# Fitting an antibody Fv to a HicB family antitoxin

The target, a type II toxin-antitoxin system HicB family antitoxin: MDVRYTVILEPDAGAFNVIVPALPEVATFGKTPEEALAMAREAIQAVLEDRTAHGEEIPPSDVGTARIETVAISLPAA

The starting antibody Fv: VH: QVKLQQSGAEFVKAGASVKLSCKTSGYNFTFQQIHWVKQSPGQGLEWIGEIFAAVDFINYNQKFKGKATLTVDKSSSTAYMHLNSLTSEDSAVYYCTSLYAGKMSWGQGTTVTVSS VL: DIELTQSPLSLPVSLGDQASISCTSSQSLLHLIRNNQFHWYLQKPGQSPKLLIYTVSRRASGVPDRFSGSGSGTDFTLKISRVEAADLGIYFCSQLLFRTLTFGGGTKLEIK

A model of the two together, with the target as the first chain:
Amino acid sequence: MDVRYTVILEPDAGAFNVIVPALPEVATFGKTPEEALAMAREAIQAVLEDRTAHGEEIPPSDVGTARIETVAISLPAA
Amino acid sequence: QVKLQQSGAEFVKAGASVKLSCKTSGYNFTFQQIHWVKQSPGQGLEWIGEIFAAVDFINYNQKFKGKATLTVDKSSSTAYMHLNSLTSEDSAVYYCTSLYAGKMSWGQGTTVTVSS
Amino acid sequence: DIELTQSPLSLPVSLGDQASISCTSSQSLLHLIRNNQFHWYLQKPGQSPKLLIYTVSRRASGVPDRFSGSGSGTDFTLKISRVEAADLGIYFCSQLLFRTLTFGGGTKLEIK
Repeated sequence: MDVRYTVILEPDAGAFNVIVPALPEVATFGKTPEEALAMAREAIQAVLEDRTAHGEEIPPSDVGTARIETVAISLPAA
Repeated sequence: QVKLQQSGAEFVKAGASVKLSCKTSGYNFTFQQIHWVKQSPGQGLEWIGEIFAAVDFINYNQKFKGKATLTVDKSSSTAYMHLNSLTSEDSAVYYCTSLYAGKMSWGQGTTVTVSS
Repeated sequence: DIELTQSPLSLPVSLGDQASISCTSSQSLLHLIRNNQFHWYLQKPGQSPKLLIYTVSRRASGVPDRFSGSGSGTDFTLKISRVEAADLGIYFCSQLLFRTLTFGGGTKLEIK
């Protein structure tokens, strides 16, 4: 069974921290975005296994429950 | 649960070096973020640095650069900290910790006693 | 660097009392949308610190539900609803933001 979770990569001190809103205990990082995503997959798996072993809730997938959009704003000259 | 077993107490003369070990209970050692922490008598806990083998990352507290060197042996699931040029100020209990699956686990500590 | 300040430094109690320990960060730990990597530990005499609460409010395995953690931004609290003898010792908070691990100075929970 597939679950899918949003992953946010935060640049920090020359690396990328992994933030997983559905699993706040995830605490990993990588030196590139690609490495950080690989670490995210491993950390999510470890957290879900730990929660399962302790009878804790596995959150549902958070894909499709929100849209992330950007808008362009032109500020007046200071 | 990650478990960490640290090497035994060290009694050394000032100016010498010591290498402390921290063996983990094997579960995905490379994905454990290993931190080292110093606890001096009457002082709190001081972070020394971290080593994360899966990404070949080492980071030191600036205070301990030049004093401490962190390494790992993946085949034995063991982290090491080398302390050089010891002084009486280095006398402390040294802990290794593992951040894995969101949880921080601690070793039992290694006491280092430096004589003048 | 981020400093964590614990209050009080010593907390004398009677068994069965409620206890509350504060940890204040010199900077907000709310980075992006989360207070990641804020933990509480108990160190009993002659032992290493042991994890009590991780990720602000999640109890570690085997920690009774009379322990609770809360907080956001700069202010974090550990509460013990009914203190037992096994709860005595020194409590530390910690944080890991910007890959720098920092500890509070400790709060000694002791019998009046």

The site combines a strand and loop surface around Ala27 and Phe29 with a helical face running through Met39, Ala46 and Val47. Acidic residues, including Glu10, Glu25, Glu42 and Asp50, are scattered across it. Antibody residues carry H: for the heavy chain or L: for the light chain and are numbered sequentially along each, while target residues have no prefix.

All structures and binding effects here are predicted by computation, not measured. Each mutant is made from, and compared with, the best design so far, called the baseline.

## The loops facing Glu10, Glu25 and Asp50

What happens when L:Ile33 goes to Gly and L:Arg34 to Ala?

Computed binding goes up, and this mutant becomes the baseline. In CDR-L1, the isoleucine rests against Pro21, while the arginine forms a salt bridge with Glu10 and lies against Ile19. Neither replacement keeps a steady contact, so the contacts do not explain the gain. Smaller residues may let the loop settle more comfortably.

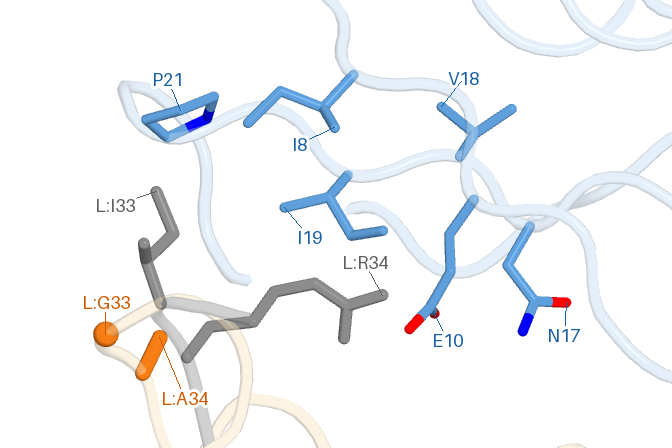
L:Ile33 to Gly and L:Arg34 to Ala near Glu10, Ile19 and Pro21, with old side chains gray, new ones orange and target residues blue. Each close-up shows one of several predicted models, with close polar atoms joined by dashes; only those that persist from model to model count as bonds in the text.

How does H:Asp56 to Leu fare alongside H:Gly102 to Glu?

Computed binding drops sharply, and neither swap is kept. H:56 hydrogen-bonds to Lys31 through its backbone with either side chain. In CDR-H3, however, a glycine that only grazes Glu25 becomes a glutamate pressed against it, so crowding and like-charge repulsion are plausible causes. L:Arg99 also loses its salt bridge and hydrogen bond with Asp12.

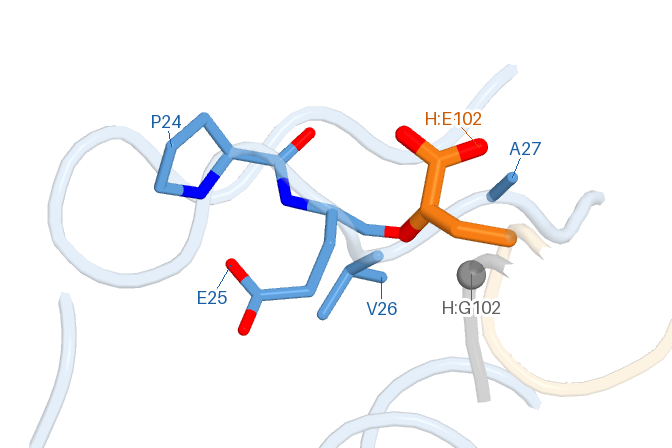
H:Gly102 to Glu beside Pro24, Glu25, Val26 and Ala27.

What does the framework swap L:Tyr54 to Lys do?

It leaves computed binding about the same, so the tyrosine stays. Its ring lies against Glu25, whereas lysine forms salt bridges with Glu25, Asp50 and Glu56. The charges match, but such pairs may only repay the cost of shedding water and restraining a flexible side chain.

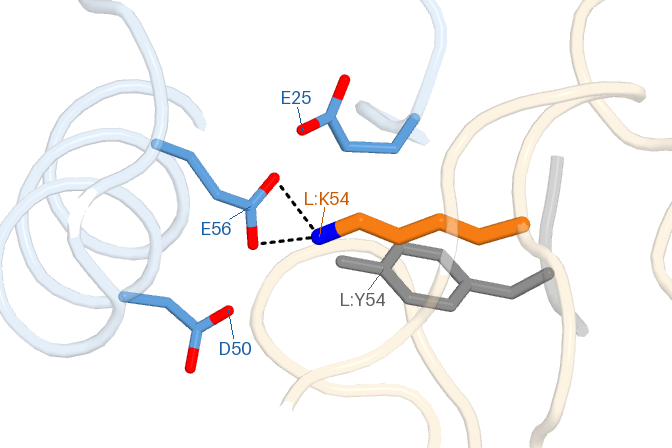
L:Tyr54 to Lys among Glu25, Asp50 and Glu56.

What about H:Phe57 to Leu with H:Lys103 to Arg?

Computed binding holds level, and the baseline stands. Leucine keeps the contact with Phe29 and adds Lys31. Arginine preserves the salt bridge to Asp50 and reaches His54 with a hydrogen bond, while H:Asp56 loses its bond to Lys31. Each swap preserves its position's hydrophobic or basic character, which may be why the pair is tolerated.

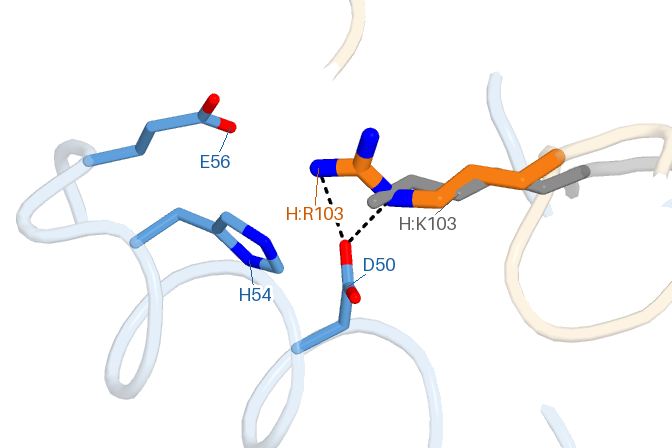
H:Lys103 to Arg near Asp50, His54 and Glu56.

Does anything change with H:Ala101 to Val and L:Gln37 to Ile?

Computed binding hardly moves, and the pair is set aside. Valine keeps alanine's contacts with Ala46 and Val47 and extends to Asp50. Isoleucine settles against Ala27, where glutamine only skims the stretch from Pro24 to Ala27. The added nonpolar bulk seems to fit without offering an advantage.

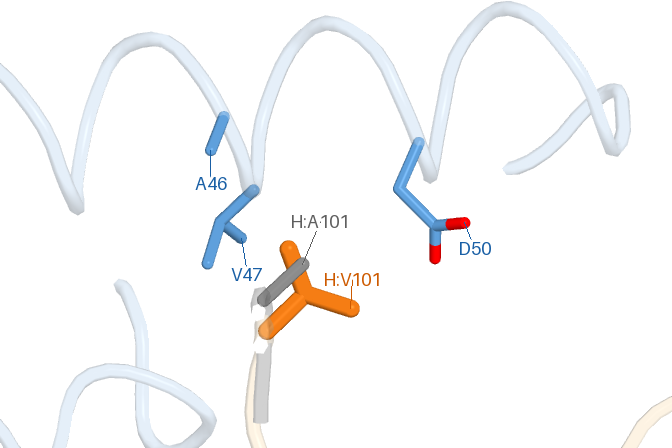
H:Ala101 to Val facing Ala46, Val47 and Asp50.

## The Ala27 and Phe29 surface and its acidic border

What is the effect of H:Leu99 to Phe?

Computed binding rises, and the swap joins the baseline. Leucine at the base of CDR-H3 scarcely reaches Ala27, but the larger ring sits against it. Alanine's small side chain probably leaves room that a flat aromatic group can fill. The gain belongs to this swap alone, and comes even though H:Gln33 loses contact with Phe29.

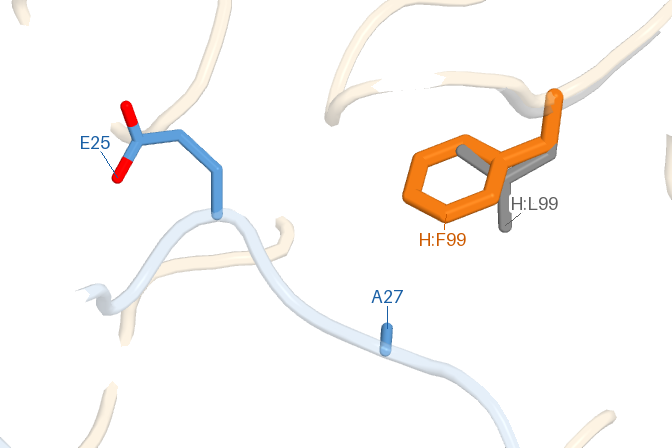
H:Leu99 to Phe near Glu25 and Ala27.

What follows from H:Phe52 to Leu plus H:Gly102 to Leu?

The result is a large fall in computed binding, and both are discarded. H:Leu52 still meets Phe29 and adds Met39, while H:Leu102 lies against Glu25, Val47 and Asp50. Meanwhile H:Tyr100 and H:Ala101 lose Ala46, and H:Val55 loses Phe29. A bulky side chain at H:102 may lever CDR-H3 out of place, though either swap could contribute.

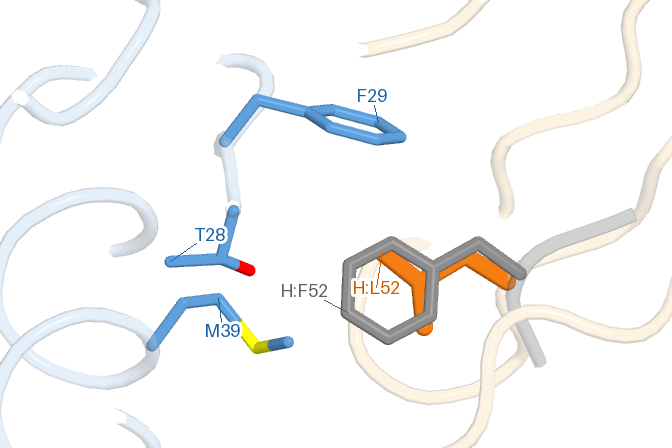
H:Phe52 to Leu beside Thr28, Phe29 and Met39.

How does the Fv respond to H:Tyr100 to Asn and L:Arg58 to Asn?

Computed binding goes far down, so the baseline is retained. The tyrosine hydrogen-bonds to Glu42 and covers Ala46, and the arginine pairs with Glu25 and Glu56. The mutant docks differently, with H:Asn100 against Asp12 and L:Asn58 just brushing Lys31. At least one original residue probably helps set the orientation.

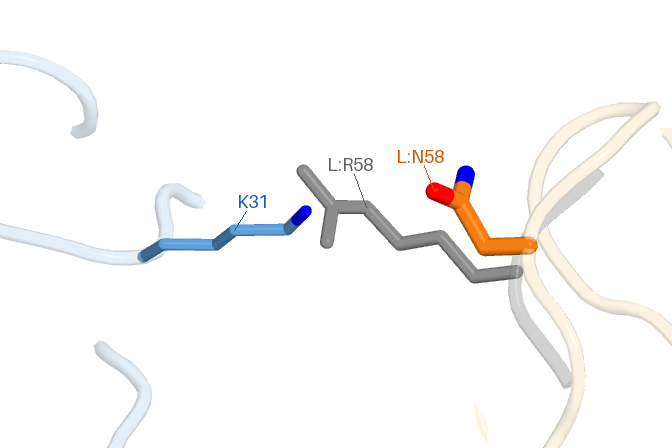
L:Arg58 to Asn near Lys31, with the old binder laid onto the new pose.

And L:Arg58 to Ser, by itself?

Computed binding is essentially unchanged, and arginine stays. Serine gives up the salt bridges to Glu25 and Glu56, but also removes a positive charge close to Arg51, so the effects may cancel. This points toward H:Tyr100 as the more important loss in the previous mutant, although serine and asparagine need not behave alike.

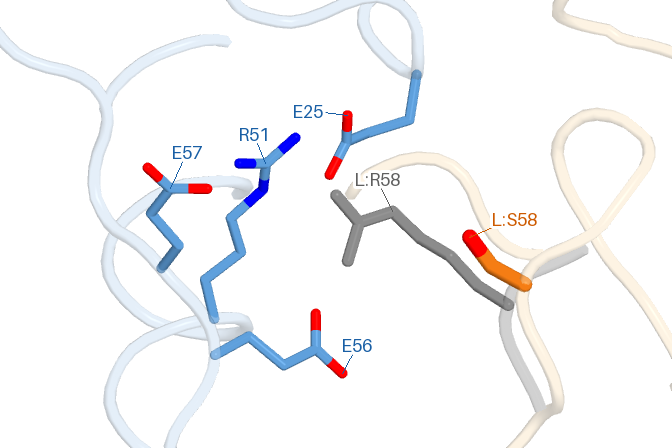
L:Arg58 to Ser near Glu25, Arg51, Glu56 and Glu57.

Where do H:Glu50 to Met and L:Ser61 to Pro lead?

They bring computed binding up, and both enter the baseline. Glutamate and methionine each touch Phe29, but an uncharged, pliable side chain should suit that ring better than a carboxylate. Proline rests against His54, which serine only grazes. Elsewhere, H:Tyr27 replaces H:Tyr100 as a hydrogen-bond partner of Glu42, and L:Phe98 meets Ala27. The credit cannot be divided between the swaps.

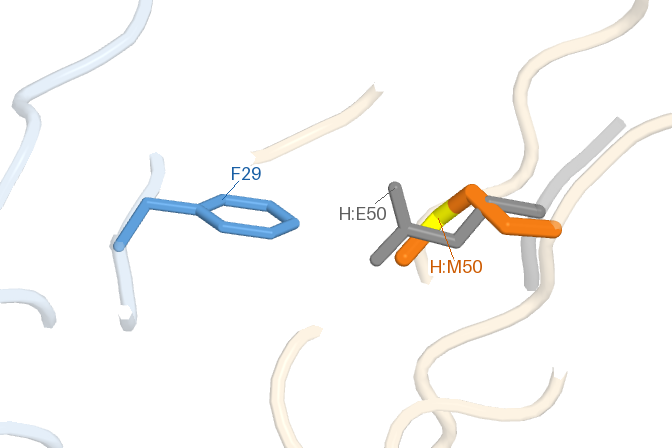
H:Glu50 to Met next to Phe29.

## The helical face from Met39 to Asp50

What does H:Ala101 to Thr change?

Computed binding stays about where it is, and alanine is kept. Both side chains touch Ala46, Val47 and Asp50. The backbone of H:Gly102 gains a hydrogen bond to that of Glu25, as it does in the valine mutant, again without a net benefit.

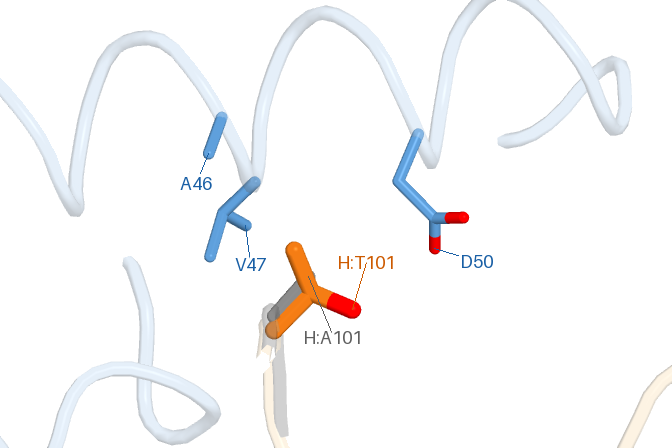
H:Ala101 to Thr beside Ala46, Val47 and Asp50.

What if H:Ala101 goes to Tyr and L:Thr55 to His?

There is no clear shift in computed binding, and neither is adopted. Tyrosine keeps Ala46 and Asp50 but loses Val47, while histidine touches Pro24 as threonine does. With alanine, valine, threonine and tyrosine all tolerated, H:101 appears to have room to spare.

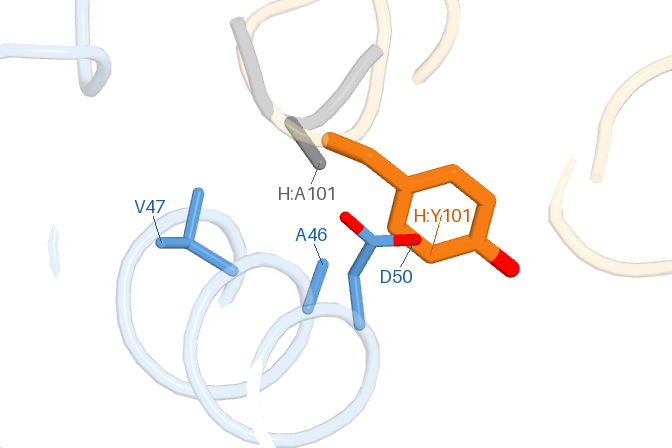
H:Ala101 to Tyr near Ala46, Val47 and Asp50.

How does H:Phe31 to Gly turn out?

Computed binding remains similar, and the baseline carries on. This CDR-H1 ring lies across Met39 and Glu42, while glycine has only a faint contact with Glu42. H:Tyr27 lets go of Glu42 as well. These contacts apparently contribute less than the ring's size suggests.

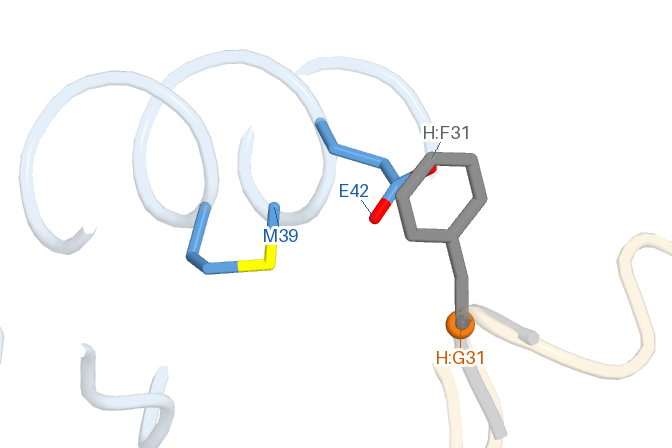
H:Phe31 to Gly facing Met39 and Glu42.

What comes of H:Tyr27 to Asn together with L:Tyr54 to Asn?

The pair makes little difference to computed binding, and both tyrosines remain. Neither asparagine holds a steady contact. H:Tyr100 takes over the hydrogen bond to Glu42 from H:Tyr27, which may compensate, and L:Tyr54 has only glancing contacts with Glu25, Asp50 and Glu56 to lose.

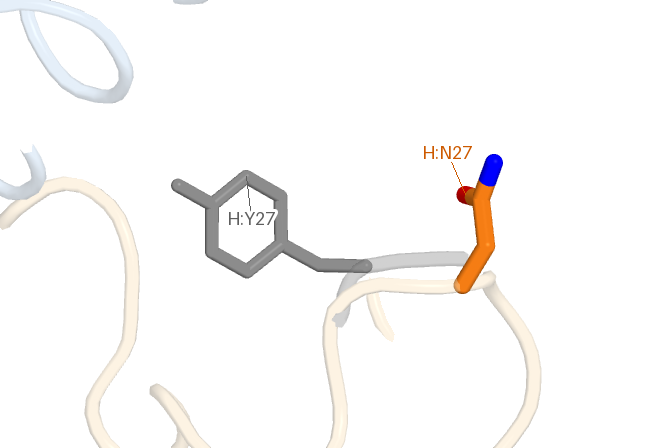
H:Tyr27 to Asn, with the old binder laid onto the new pose and no target residue close enough to draw.

What about H:Tyr27 to Arg combined with H:Gly102 to Leu?

Computed binding falls steeply, and the mutant is dropped. Arginine does not keep the tyrosine's contact with Glu42. Leucine again lodges against Glu25, Val47 and Asp50, while H:Tyr100 loses Ala46, H:Ala101 loses Val47, and H:Gln33 loses its hydrogen bond to the Ala27 backbone. Since H:Tyr27 is dispensable in the previous mutant, crowding at H:102 is the likelier cause.

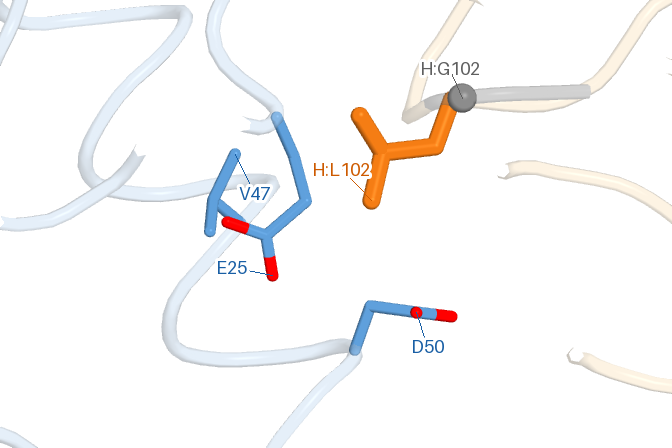
H:Gly102 to Leu near Glu25, Val47 and Asp50, with the old binder laid onto the new pose.

## The target loop from Pro24 to Phe29

What happens with H:Phe52 to Val and H:Phe99 to Ile?

Computed binding goes down by a wide margin, so both rings stay. Valine touches Phe29 but no longer spans to Met39. Isoleucine loses Ala27, as does L:Phe98. Shorter, branched side chains probably leave this surface poorly covered, consistent with phenylalanine outperforming leucine at H:99, but each swap's share is unknown.

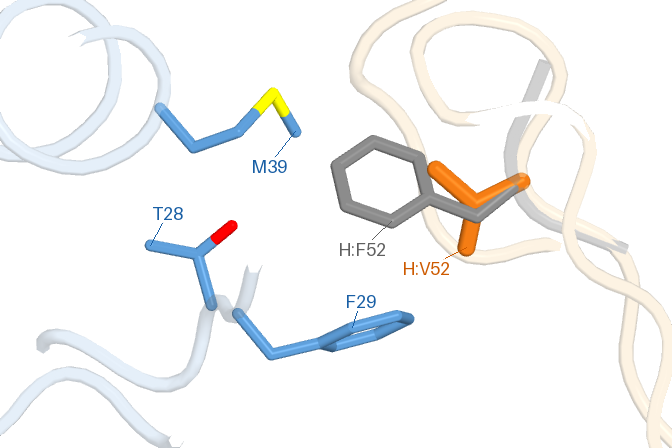
H:Phe52 to Val beside Thr28, Phe29 and Met39.

What does L:Asn36 to Leu do?

Computed binding is about even, and asparagine is retained. Both side chains lie against Pro24, so making this contact more hydrophobic brings no evident reward. Farther away, the Glu42 hydrogen bond again passes from H:Tyr27 to H:Tyr100.

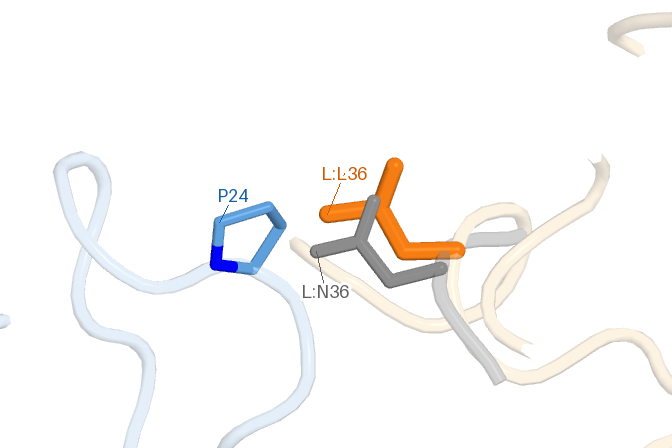
L:Asn36 to Leu next to Pro24.

## The whole interface

The best design carries L:Ile33 to Gly, L:Arg34 to Ala, H:Leu99 to Phe, H:Glu50 to Met and L:Ser61 to Pro. Its computed binding is far above that of the start, and its interface is predicted with confidence.

Its sequence: VH: QVKLQQSGAEFVKAGASVKLSCKTSGYNFTFQQIHWVKQSPGQGLEWIGMIFAAVDFINYNQKFKGKATLTVDKSSSTAYMHLNSLTSEDSAVYYCTSFYAGKMSWGQGTTVTVSS VL: DIELTQSPLSLPVSLGDQASISCTSSQSLLHLGANNQFHWYLQKPGQSPKLLIYTVSRRAPGVPDRFSGSGSGTDFTLKISRVEAADLGIYFCSQLLFRTLTFGGGTKLEIK

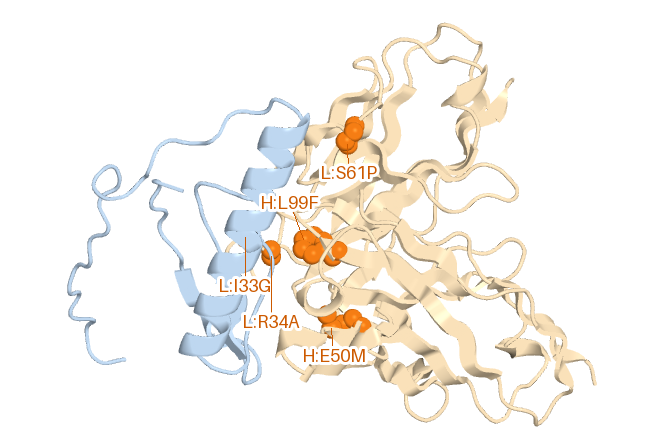
The final complex, with the target pale blue, the binder pale orange and side chains that differ from the start as orange spheres.

The predictions favor close, nonpolar coverage of Ala27, Phe29 and Met39. The clearest case is phenylalanine at H:99, accompanied by methionine at H:50, phenylalanine at H:52 and hydrophobic side chains at H:55 and H:57. They also favor small residues at L:33 and L:34, proline at L:61 and probably tyrosine at H:100, although that evidence comes from paired swaps. A basic residue at H:103 pairs with Asp50, while H:Gln33 and L:Arg99 supply polar contacts that no swap tests directly.

Extra salt bridges on the acidic border and extra bulk at H:101 bring no predicted gain. The predictions argue against shrinking H:Phe52 and H:Phe99 together and, most consistently, against a large side chain at H:102, where glycine appears to let CDR-H3 sit close to the target.